# Editing a nanobody against a Hyphomicrobiales phosphohydrolase

The target is a phosphohydrolase from Hyphomicrobiales, possibly a single domain of it: MTAQTAPIRRIVGPTILLGSGTYFDFENPEAAKLEIEDVAYSLAFQSRFTGQCVSRKTGRRVYYPIAQHCVLMAHQADPEHKLAALMHEVGEATCGDLNSPLKAICPDYKRVEKHCEAAGLRRFGITMTDPAYIKHLDMRMLATERRDLMPWNGEEWAGTAEPFEAEITPWENPHMAAEIFLSMYHALTERSR

The starting nanobody, numbered sequentially rather than by an antibody scheme: QVQLVESGGGLVQAGGSLRLSCAASGNILLFSIWGWYRQTPGSQRELVATILMHKDGRAGNTNYVDSVKGRFTISGDNAKNTVYLQMSSLKPEDTAVYYCNLREIPLFGPNGGNYWGQGTQVTVSS

The predicted pose of the binder on its target:
Amino acid sequence: MTAQTAPIRRIVGPTILLGSGTYFDFENPEAAKLEIEDVAYSLAFQSRFTGQCVSRKTGRRVYYPIAQHCVLMAHQADPEHKLAALMHEVGEATCGDLNSPLKAICPDYKRVEKHCEAAGLRRFGITMTDPAYIKHLDMRMLATERRDLMPWNGEEWAGTAEPFEAEITPWENPHMAAEIFLSMYHALTERSR
Amino acid sequence: QVQLVESGGGLVQAGGSLRLSCAASGNILLFSIWGWYRQTPGSQRELVATILMHKDGRAGNTNYVDSVKGRFTISGDNAKNTVYLQMSSLKPEDTAVYYCNLREIPLFGPNGGNYWGQGTQVTVSS
């Protein structure tokens, strides 16, 4: 028998391959050499709300990337919190965006996601000095997104706060969303030098 | 209201170099995508290169059409509200009117603008 294929590295355990070529192990997230491009592109290529967004202006189904949510969060945050706001969804870059009701009935997923998030924040040197601040900002952003991007009729949702006044127009372009996310990340990390 | 002014075009022999500039007047949004496009008579306008500009940071990702990769370089200077296209190893097929485009990317609020310059002629003689 002649071997016509390149040697294949044996991969064991709950591991996925990232766009950078790095393997990510959900049981050992601290060991991963996660690159900022892996985070940016993953968050840009995943939609919020399980892909269920509808433009209030047009009534059409729209693509709203997680990366855009993160950029908007960083934009609204006070200067000392902008990087934490930008990166607060780092766990979703590997675990995916499981909606909150489903996550609540999947405790094993919740535990793994929390571990991956902590590892991701540490990988990029991010200290969440005021988690309540980020949580409140996220609650305001959720209310804003619900108003502009969901077929909401005024029903109360848990975990929301007063929406921002300005309107969200979804970018609907995952490559652009990744590029903007990266540009903001570099501006925030290079400025702090 | 933003206005774009291109400069740096002209006549050059094959193998030569030119540097195009595109200066913006007015206030632009925090994020914008700037592009160079080119057009020959009877053809549609073709993308040449793009760059993401961050007003408070370093310029972001660049993209090029395959026919210019390795020969053309797009760059930006936030302090001057200017984007450049450095063209090297020019070929007769690079002959075209080159246009600057600026597309503002709004974070919140009203839609950003989409602006075009008047064009600058680049002619590469064989």
């Amino acid at each position: 028998m002649t071997a016509q294929t390149a040697p294949i590295r044996r991969i064991v355990g709950p591991t996925i391959l990232l766009g950078s070529g790095t393997y990510f192990d959900f049981e050992n997230p601290e060991a991963a050499k996660l690159e900022i491009e892996d985070v940016a592109y993953s968050l840009a290529f995943q939609s919020r709300f399980t892909g269920q967004c509808v433009s209030r202006k047009t009534g059409r189904r729209v693509y709203y990337p997680i990366a855009q949510h993160c950029v908007l969060m960083a934009h609204q945050a006070d200067p000392e919190h902008k990087l934490a706001a930008l990166m607060h969804e780092v766990g979703e870059a590997t675990c995916g965006d499981l909606n909150s009701p489903l996550k609540a009935i999947c405790p094993d997923y919740k535990r793994v996601e929390k571990h991956c998030e902590a590892a991701g924040l540490r990988r990029f040197g991010i200290t969440m000095t005021d988690p309540a601040y980020i949580k409140h900002l996220d609650m305001r952003m959720l209310a804003t997104e619900r108003r502009d991007l969901m077929p909401w009729n005024g029903e109360e949702w848990a975990g929301t706060a007063e929406p921002f006044e300005a309107e969200i127009t979804p970018w609907e372009n995952p490559h652009m969303a990744a590029e903007i996310f990266l540009s903001m990340y570099h501006a925030l990390t290079e400025r702090s030098r | 209201q933003v206005q774009l002014v291109e400069s740096g075009g002209g006549l050059v022999q094959a193998g030569g170099s030119l540097r195009l500039s595109c200066a913006a007047s007015g206030n632009i949004l925090l994020f914008s995508i700037w592009g160079w496009y080119r057009q020959t008579p009877g053809s549609q306008r073709e993308l040449v290169a793009t760059i993401l500009m961050h007003k408070d940071g370093r310029a972001g990702n660049t993209n090029y059409v395959d026919s210019v990769k390795g020969r053309f370089t797009i760059s930006g200077d936030n302090a001057k509200n200017t984007v450049y296209l450095q063209m090297s190893s020019l070929k007769p097929e690079d002959t075209a009117v080159y246009y600057c485009n600026l597309r503002e990317i709004p974070l919140f609020g009203p839609n950003g603008g989409n602006y075009w310059g008047q064009g600058t002629q680049v002619t590469v003689s064989s």

All structures here are computed, as is every verdict on whether an edit strengthens, weakens or maintains binding; nothing is measured.

## Step 1: L52K

With L52K, the nanobody is predicted to bind much more weakly than the starting design. Its L52, in CDR2, rests against the target's helical residues E179 and I180, whereas the lysine variant cannot be placed reliably on the target. Lysine could in principle pair with E179, but losing a nonpolar partner for I180 probably costs more. The starting design remains the template, the best design so far and the basis for the next edit.

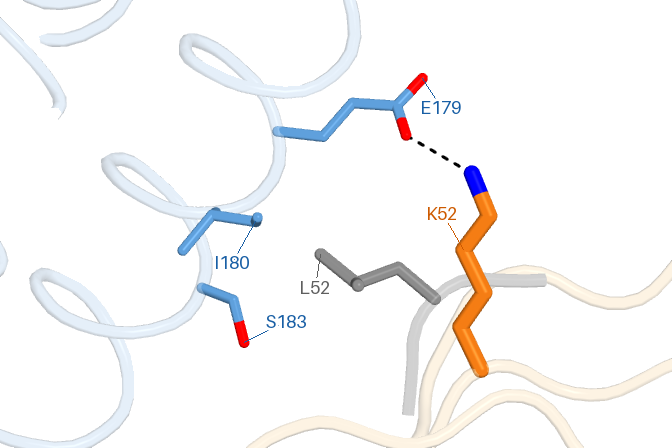
L52K beside target residues E179, I180 and S183, with the old side chain in gray, the new one in orange and the target's residues in blue. These views use one predicted model apiece and draw its polar contacts as dashes; the description keeps to bonds found in a majority of the models.

## Step 2: P106L

P106L, in CDR3, also gives a design predicted to bind far more weakly. The template's P106 makes a backbone hydrogen bond to W171 in a target loop; with leucine, no dependable binding arrangement emerges. Proline restricts the backbone, so its role may be to hold CDR3 in shape. The edit is dropped.

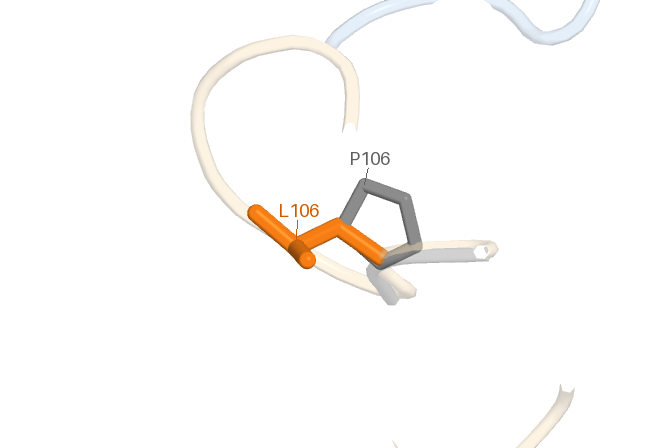
P106L, with no target residue near enough to be drawn.

## Step 3: F108Y

The F108Y variant is predicted to bind much more weakly and is set aside. In CDR3, F108 nestles among the target's helical L72, H75, Q76 and M141 and its loop residues A166 and I168. Tyrosine adds only a hydroxyl, yet the nanobody's position becomes uncertain. This pocket may lack the room or the hydrogen-bond partner for a polar tip.

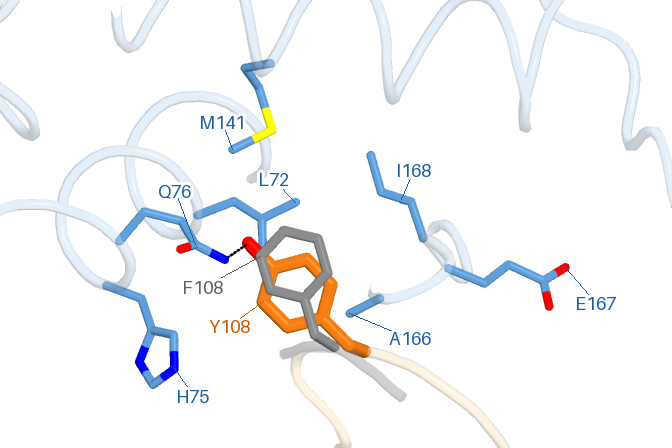
F108Y among target residues L72, H75, Q76, M141, A166, E167 and I168.

## Step 4: F31V

Much weaker binding is predicted for F31V, in CDR1. The template's F31 covers target I180 and M184, a hydrophobic patch spanning one helical turn, while the valine variant yields no trustworthy complex. A short, branched side chain probably cannot reach across this patch. F31 stays.

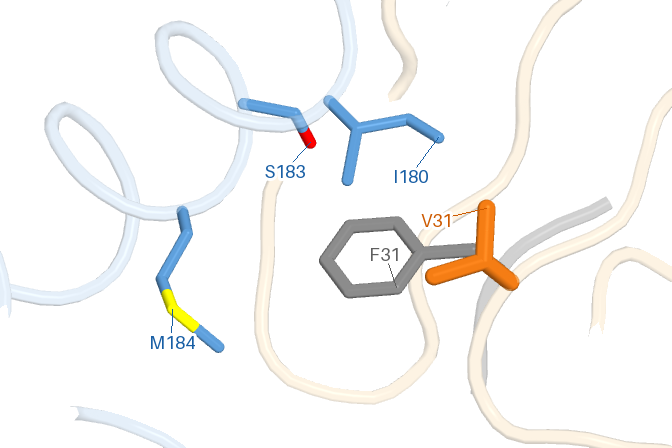
F31V near target residues I180, S183 and M184.

## Step 5: P106V

P106V leaves the nanobody predicted to bind more weakly, so the template is unchanged. Valine keeps the backbone hydrogen bond that proline makes to target W171, and the contacts therefore do not explain the decline. Loss of proline's constraint on the loop is a plausible cause.

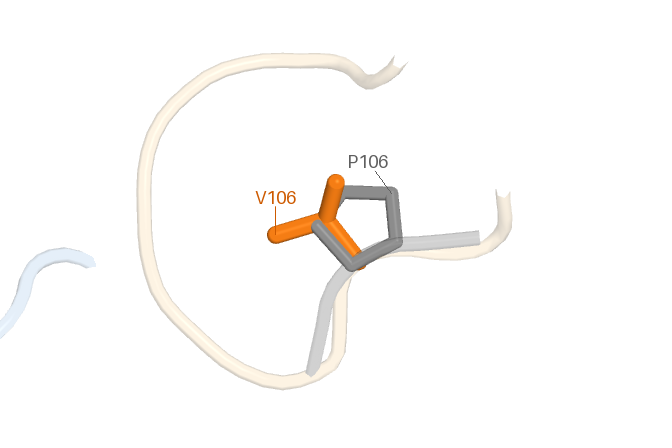
P106V, without any target residue in drawing range.

## Step 6: F31Y

The design carrying F31Y is predicted to bind more weakly and is not kept. Tyrosine lies against target I180 and M184 just as phenylalanine does. Preserving the ring may be why it fares better than valine, while its hydroxyl may be a poor match for these nonpolar surroundings.

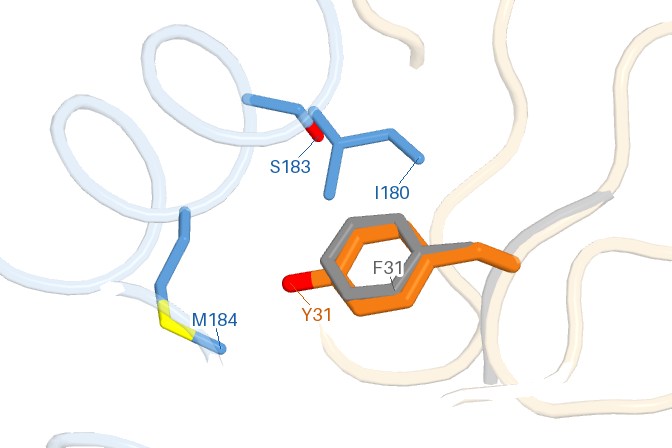
F31Y alongside target residues I180, S183 and M184.

## Step 7: S32T

Predicted binding is essentially unchanged by S32T. Neither serine nor threonine at this CDR1 position makes lasting contact with the target, so the extra methyl group appears to matter little. The template keeps S32.

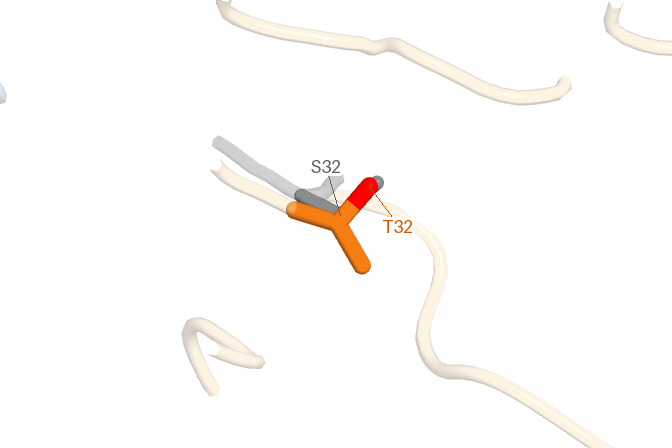
S32T, with no target residue close enough to appear.

## Step 8: L52R

With L52R, the nanobody is expected to bind far more weakly. Leucine's contacts with target E179 and I180 give way to a complex too uncertain to interpret. As with lysine, a nearby glutamate seems insufficient to make a long, charged side chain suit this spot. L52 is retained.

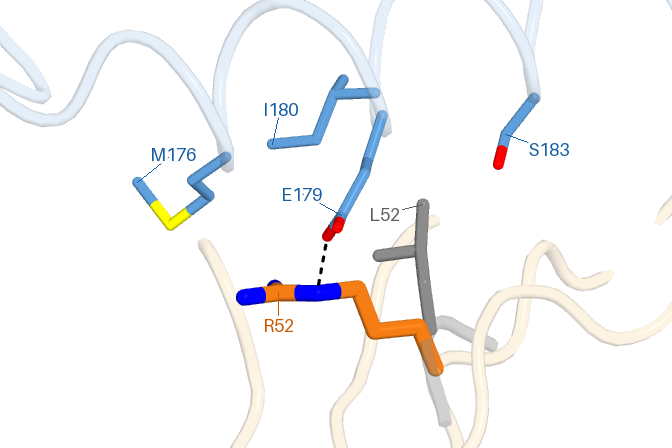
L52R with target residues M176, E179, I180 and S183.

## Step 9: P106E

The P106E variant is predicted to bind more weakly. Glutamate only grazes target W171, without proline's backbone hydrogen bond, and the neighboring binder residue L107 loses contact with target L72. This knock-on effect fits the idea that proline positions the residues around it. The template keeps P106.

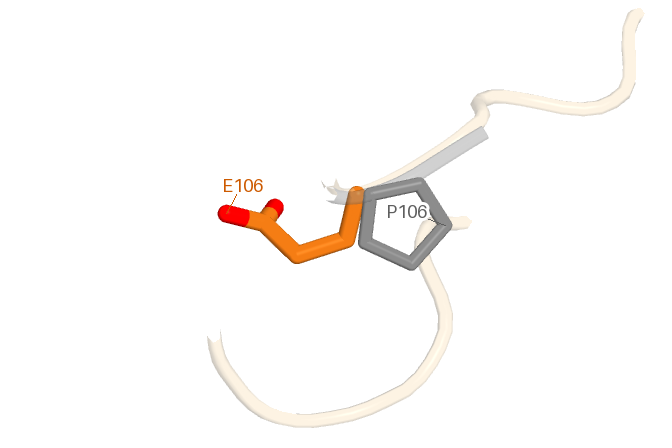
P106E, with no target residue near enough to show.

## Step 10: L107F

L107F, in CDR3, is predicted to make binding much weaker and is discarded. Leucine sits against target L72, H75 and W171. Phenylalanine keeps these partners and adds V71, I180 and M184, while the binder's F31 gains contact with target S183. The added contacts do not account for the result; the larger ring may crowd the site or strain the loop.

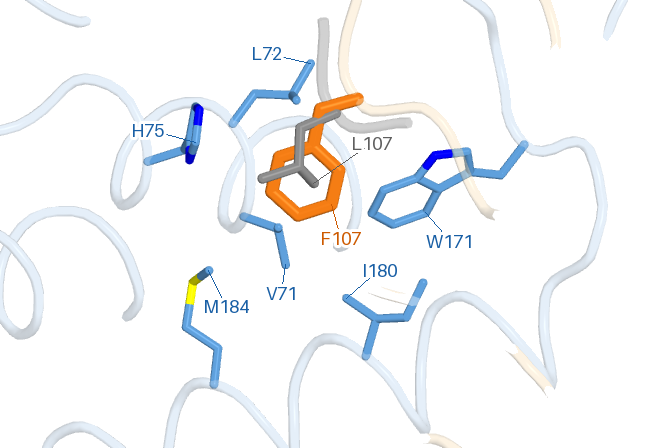
L107F surrounded by target residues V71, L72, H75, W171, I180 and M184.

## Step 11: G57Y

With G57Y, in CDR2, the nanobody is predicted to bind more tightly. Glycine only brushes target A187, whereas tyrosine lies along H186, A187 and E190 and forms a hydrogen bond to E190. The ring probably covers helix surface left open by the small alanine, with a polar partner available beside it. The G57Y design becomes the template.

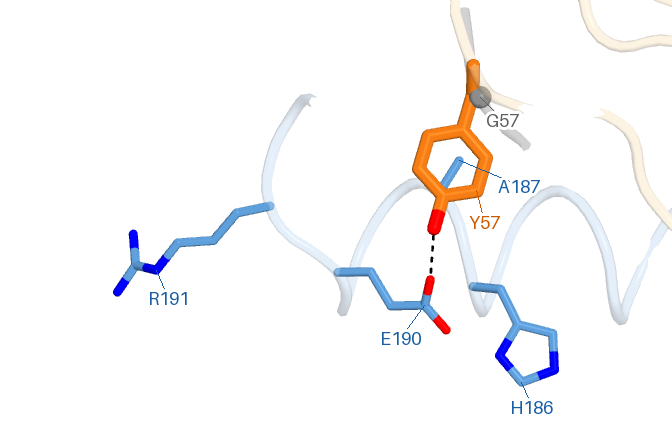
G57Y beside target residues H186, A187, E190 and R191.

## Step 12: F108M

Adding F108M gives a design predicted to bind more tightly than the G57Y template. In that template, F108 contacts target L72, H75, Q76, A166 and I168. Methionine gives up H75, keeps the rest and reaches M141 and F164, although the binder's G109 loses a backbone hydrogen bond to target T169. A flexible, nonpolar chain may follow the pocket's shape better than the rigid ring of phenylalanine or tyrosine. The template is now G57Y+F108M.

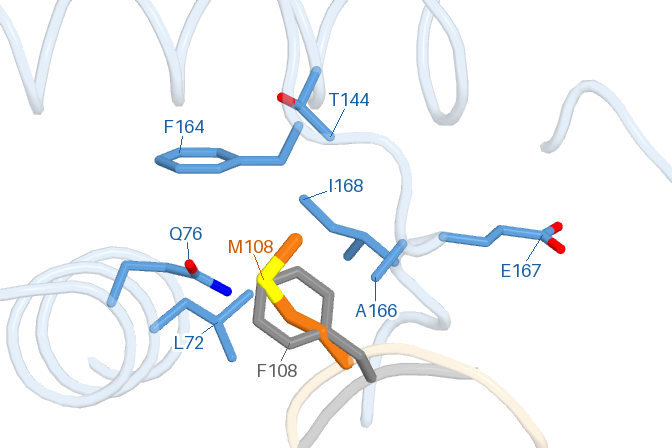
F108M among target residues L72, Q76, T144, F164, A166, E167 and I168.

## Step 13: L52I

The L52I variant is predicted to bind far more weakly and is not carried forward. Isoleucine keeps leucine's contact with target E179 but loses I180. The binder's Y57 also loses its contact with target H186 and its hydrogen bond to E190. Branching closer to the backbone may shift CDR2, which suggests that position 52 needs leucine's shape as well as its hydrophobicity.

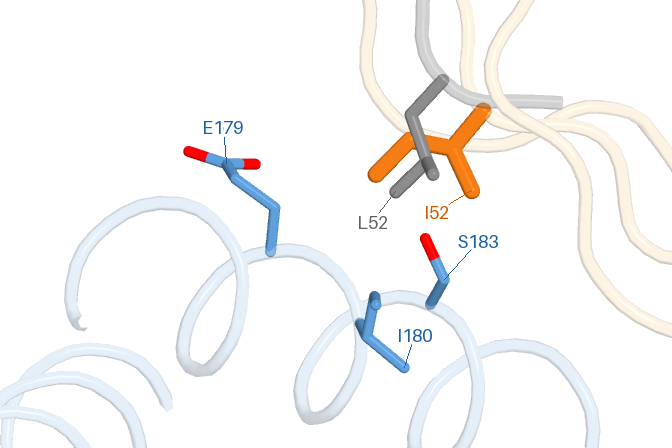
L52I next to target residues E179, I180 and S183.

## Step 14: H54N

Tighter binding is predicted for H54N, in CDR2. In the current template, histidine makes only glancing contact with target S183 and A187, while asparagine forms a hydrogen bond to S183. Its compact amide seems well sized to meet the serine. The template becomes H54N+G57Y+F108M.

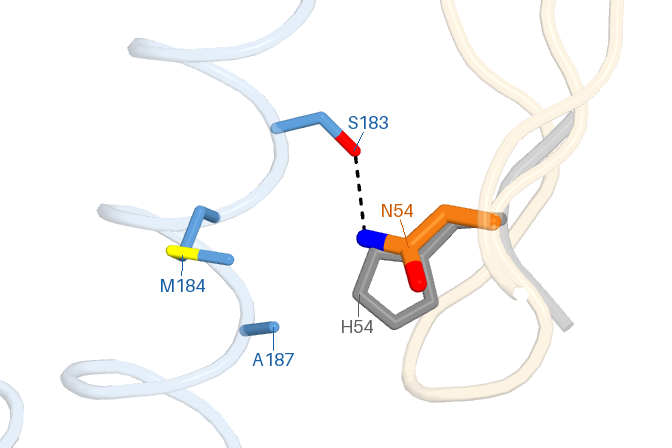
H54N near target residues S183, M184 and A187.

## Step 15: N54F

With N54F, the nanobody is predicted to bind more weakly. Phenylalanine trades the hydrogen bond to target S183 for packing against S183, M184 and A187, and the binder's Y57 no longer rests against target E190. Together with the histidine result, this suggests that a small polar group serves better here than a ring, which may disturb Y57. N54 stays.

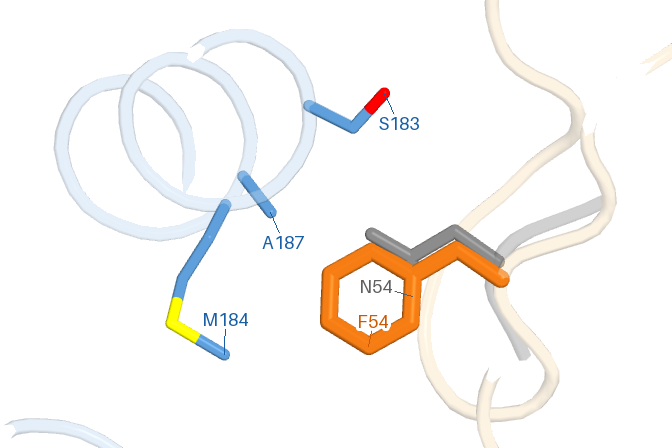
N54F near target residues S183, M184 and A187.

## Step 16: L107G

L107G produces a design expected to bind much more weakly. Glycine removes the side chain that meets target L72, H75 and W171, and the complex can no longer be modelled with confidence. An unfilled space and a floppier loop are both possible causes. Since phenylalanine also fares poorly, the site appears to favor an intermediate size, and the template keeps L107.

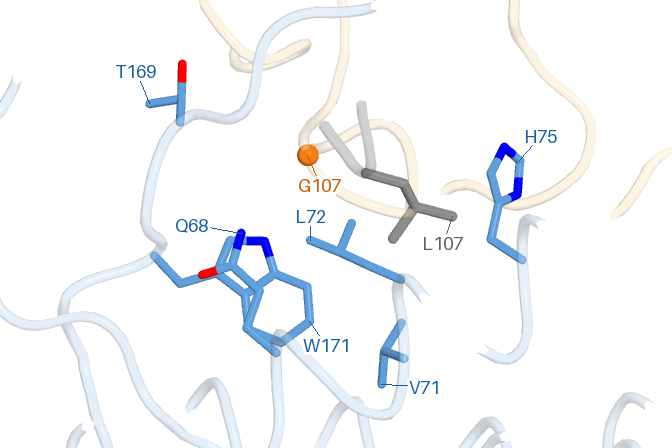
L107G with target residues Q68, V71, L72, H75, T169 and W171.

## Step 17: F31L

The F31L variant is predicted to bind far more weakly and is dropped. Leucine keeps phenylalanine's contact with target I180 but misses M184. Elsewhere, the binder's R58 loses its salt bridge to target E190, and its L107 loses contact with target W171. Both aliphatic replacements fare worse than tyrosine, suggesting that an aromatic ring here helps seat the wider interface.

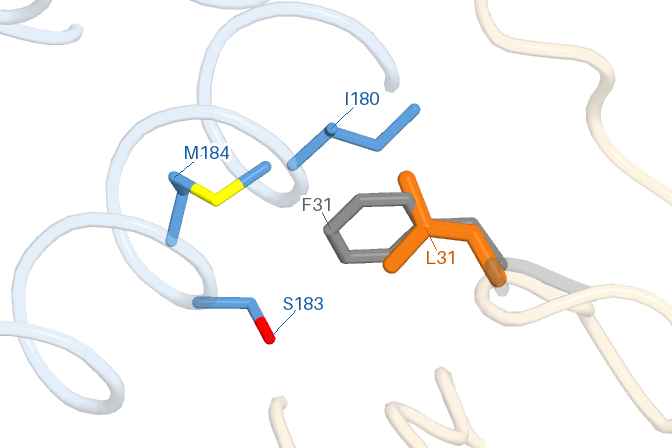
F31L beside target residues I180, S183 and M184.

## Final design: H54N+G57Y+F108M

The best design overall carries H54N+G57Y+F108M. It is predicted to bind much more tightly than the starting nanobody, and its interface is modelled with confidence.

Final sequence: QVQLVESGGGLVQAGGSLRLSCAASGNILLFSIWGWYRQTPGSQRELVATILMNKDYRAGNTNYVDSVKGRFTISGDNAKNTVYLQMSSLKPEDTAVYYCNLREIPLMGPNGGNYWGQGTQVTVSS

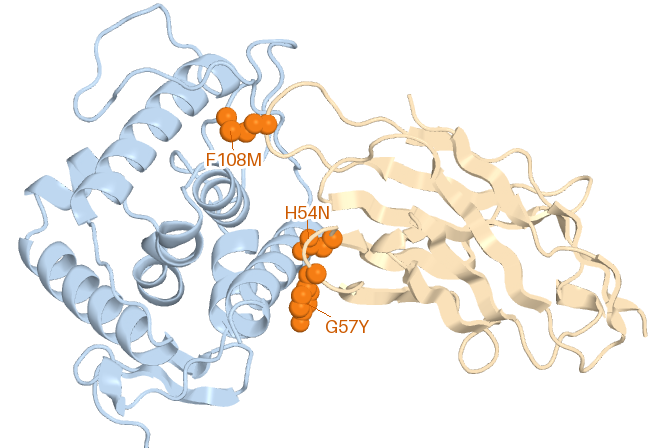
The whole final complex, with the target in pale blue, the binder in pale orange and the side chains changed by H54N+G57Y+F108M as orange spheres.

## What this target wants from a binder

The predictions favor closely fitted nonpolar side chains over the target's M176, I180 and M184. The binder supplies phenylalanine at 31 and leucine at 52, supported by I33 and I105, which no step tests. Along the same helical stretch, polar partners are favored: a small amide at binder position 54 for target S183, and tyrosine at 57 for target H186, A187 and E190. The binder's R58 and N61, also untested, add a salt bridge to E190 and a hydrogen bond to E179, respectively.

In CDR3, the predictions favor proline at 106, leucine at 107 against target L72, H75 and W171, and flexible methionine at 108 in the pocket lined by target L72, M141, F164 and I168. Hydrogen bonds from the binder's P106, G109 and N111 tie this loop to target W171, E167 and T169, respectively.

The computed outcomes argue against positive charge or branching near the backbone at 52, smaller or more polar side chains at 31, and rings at 54. They also disfavor replacing P106, putting glycine or phenylalanine at 107, and putting tyrosine at 108. On this surface, matching shape and polarity appears to matter more than touching additional residues.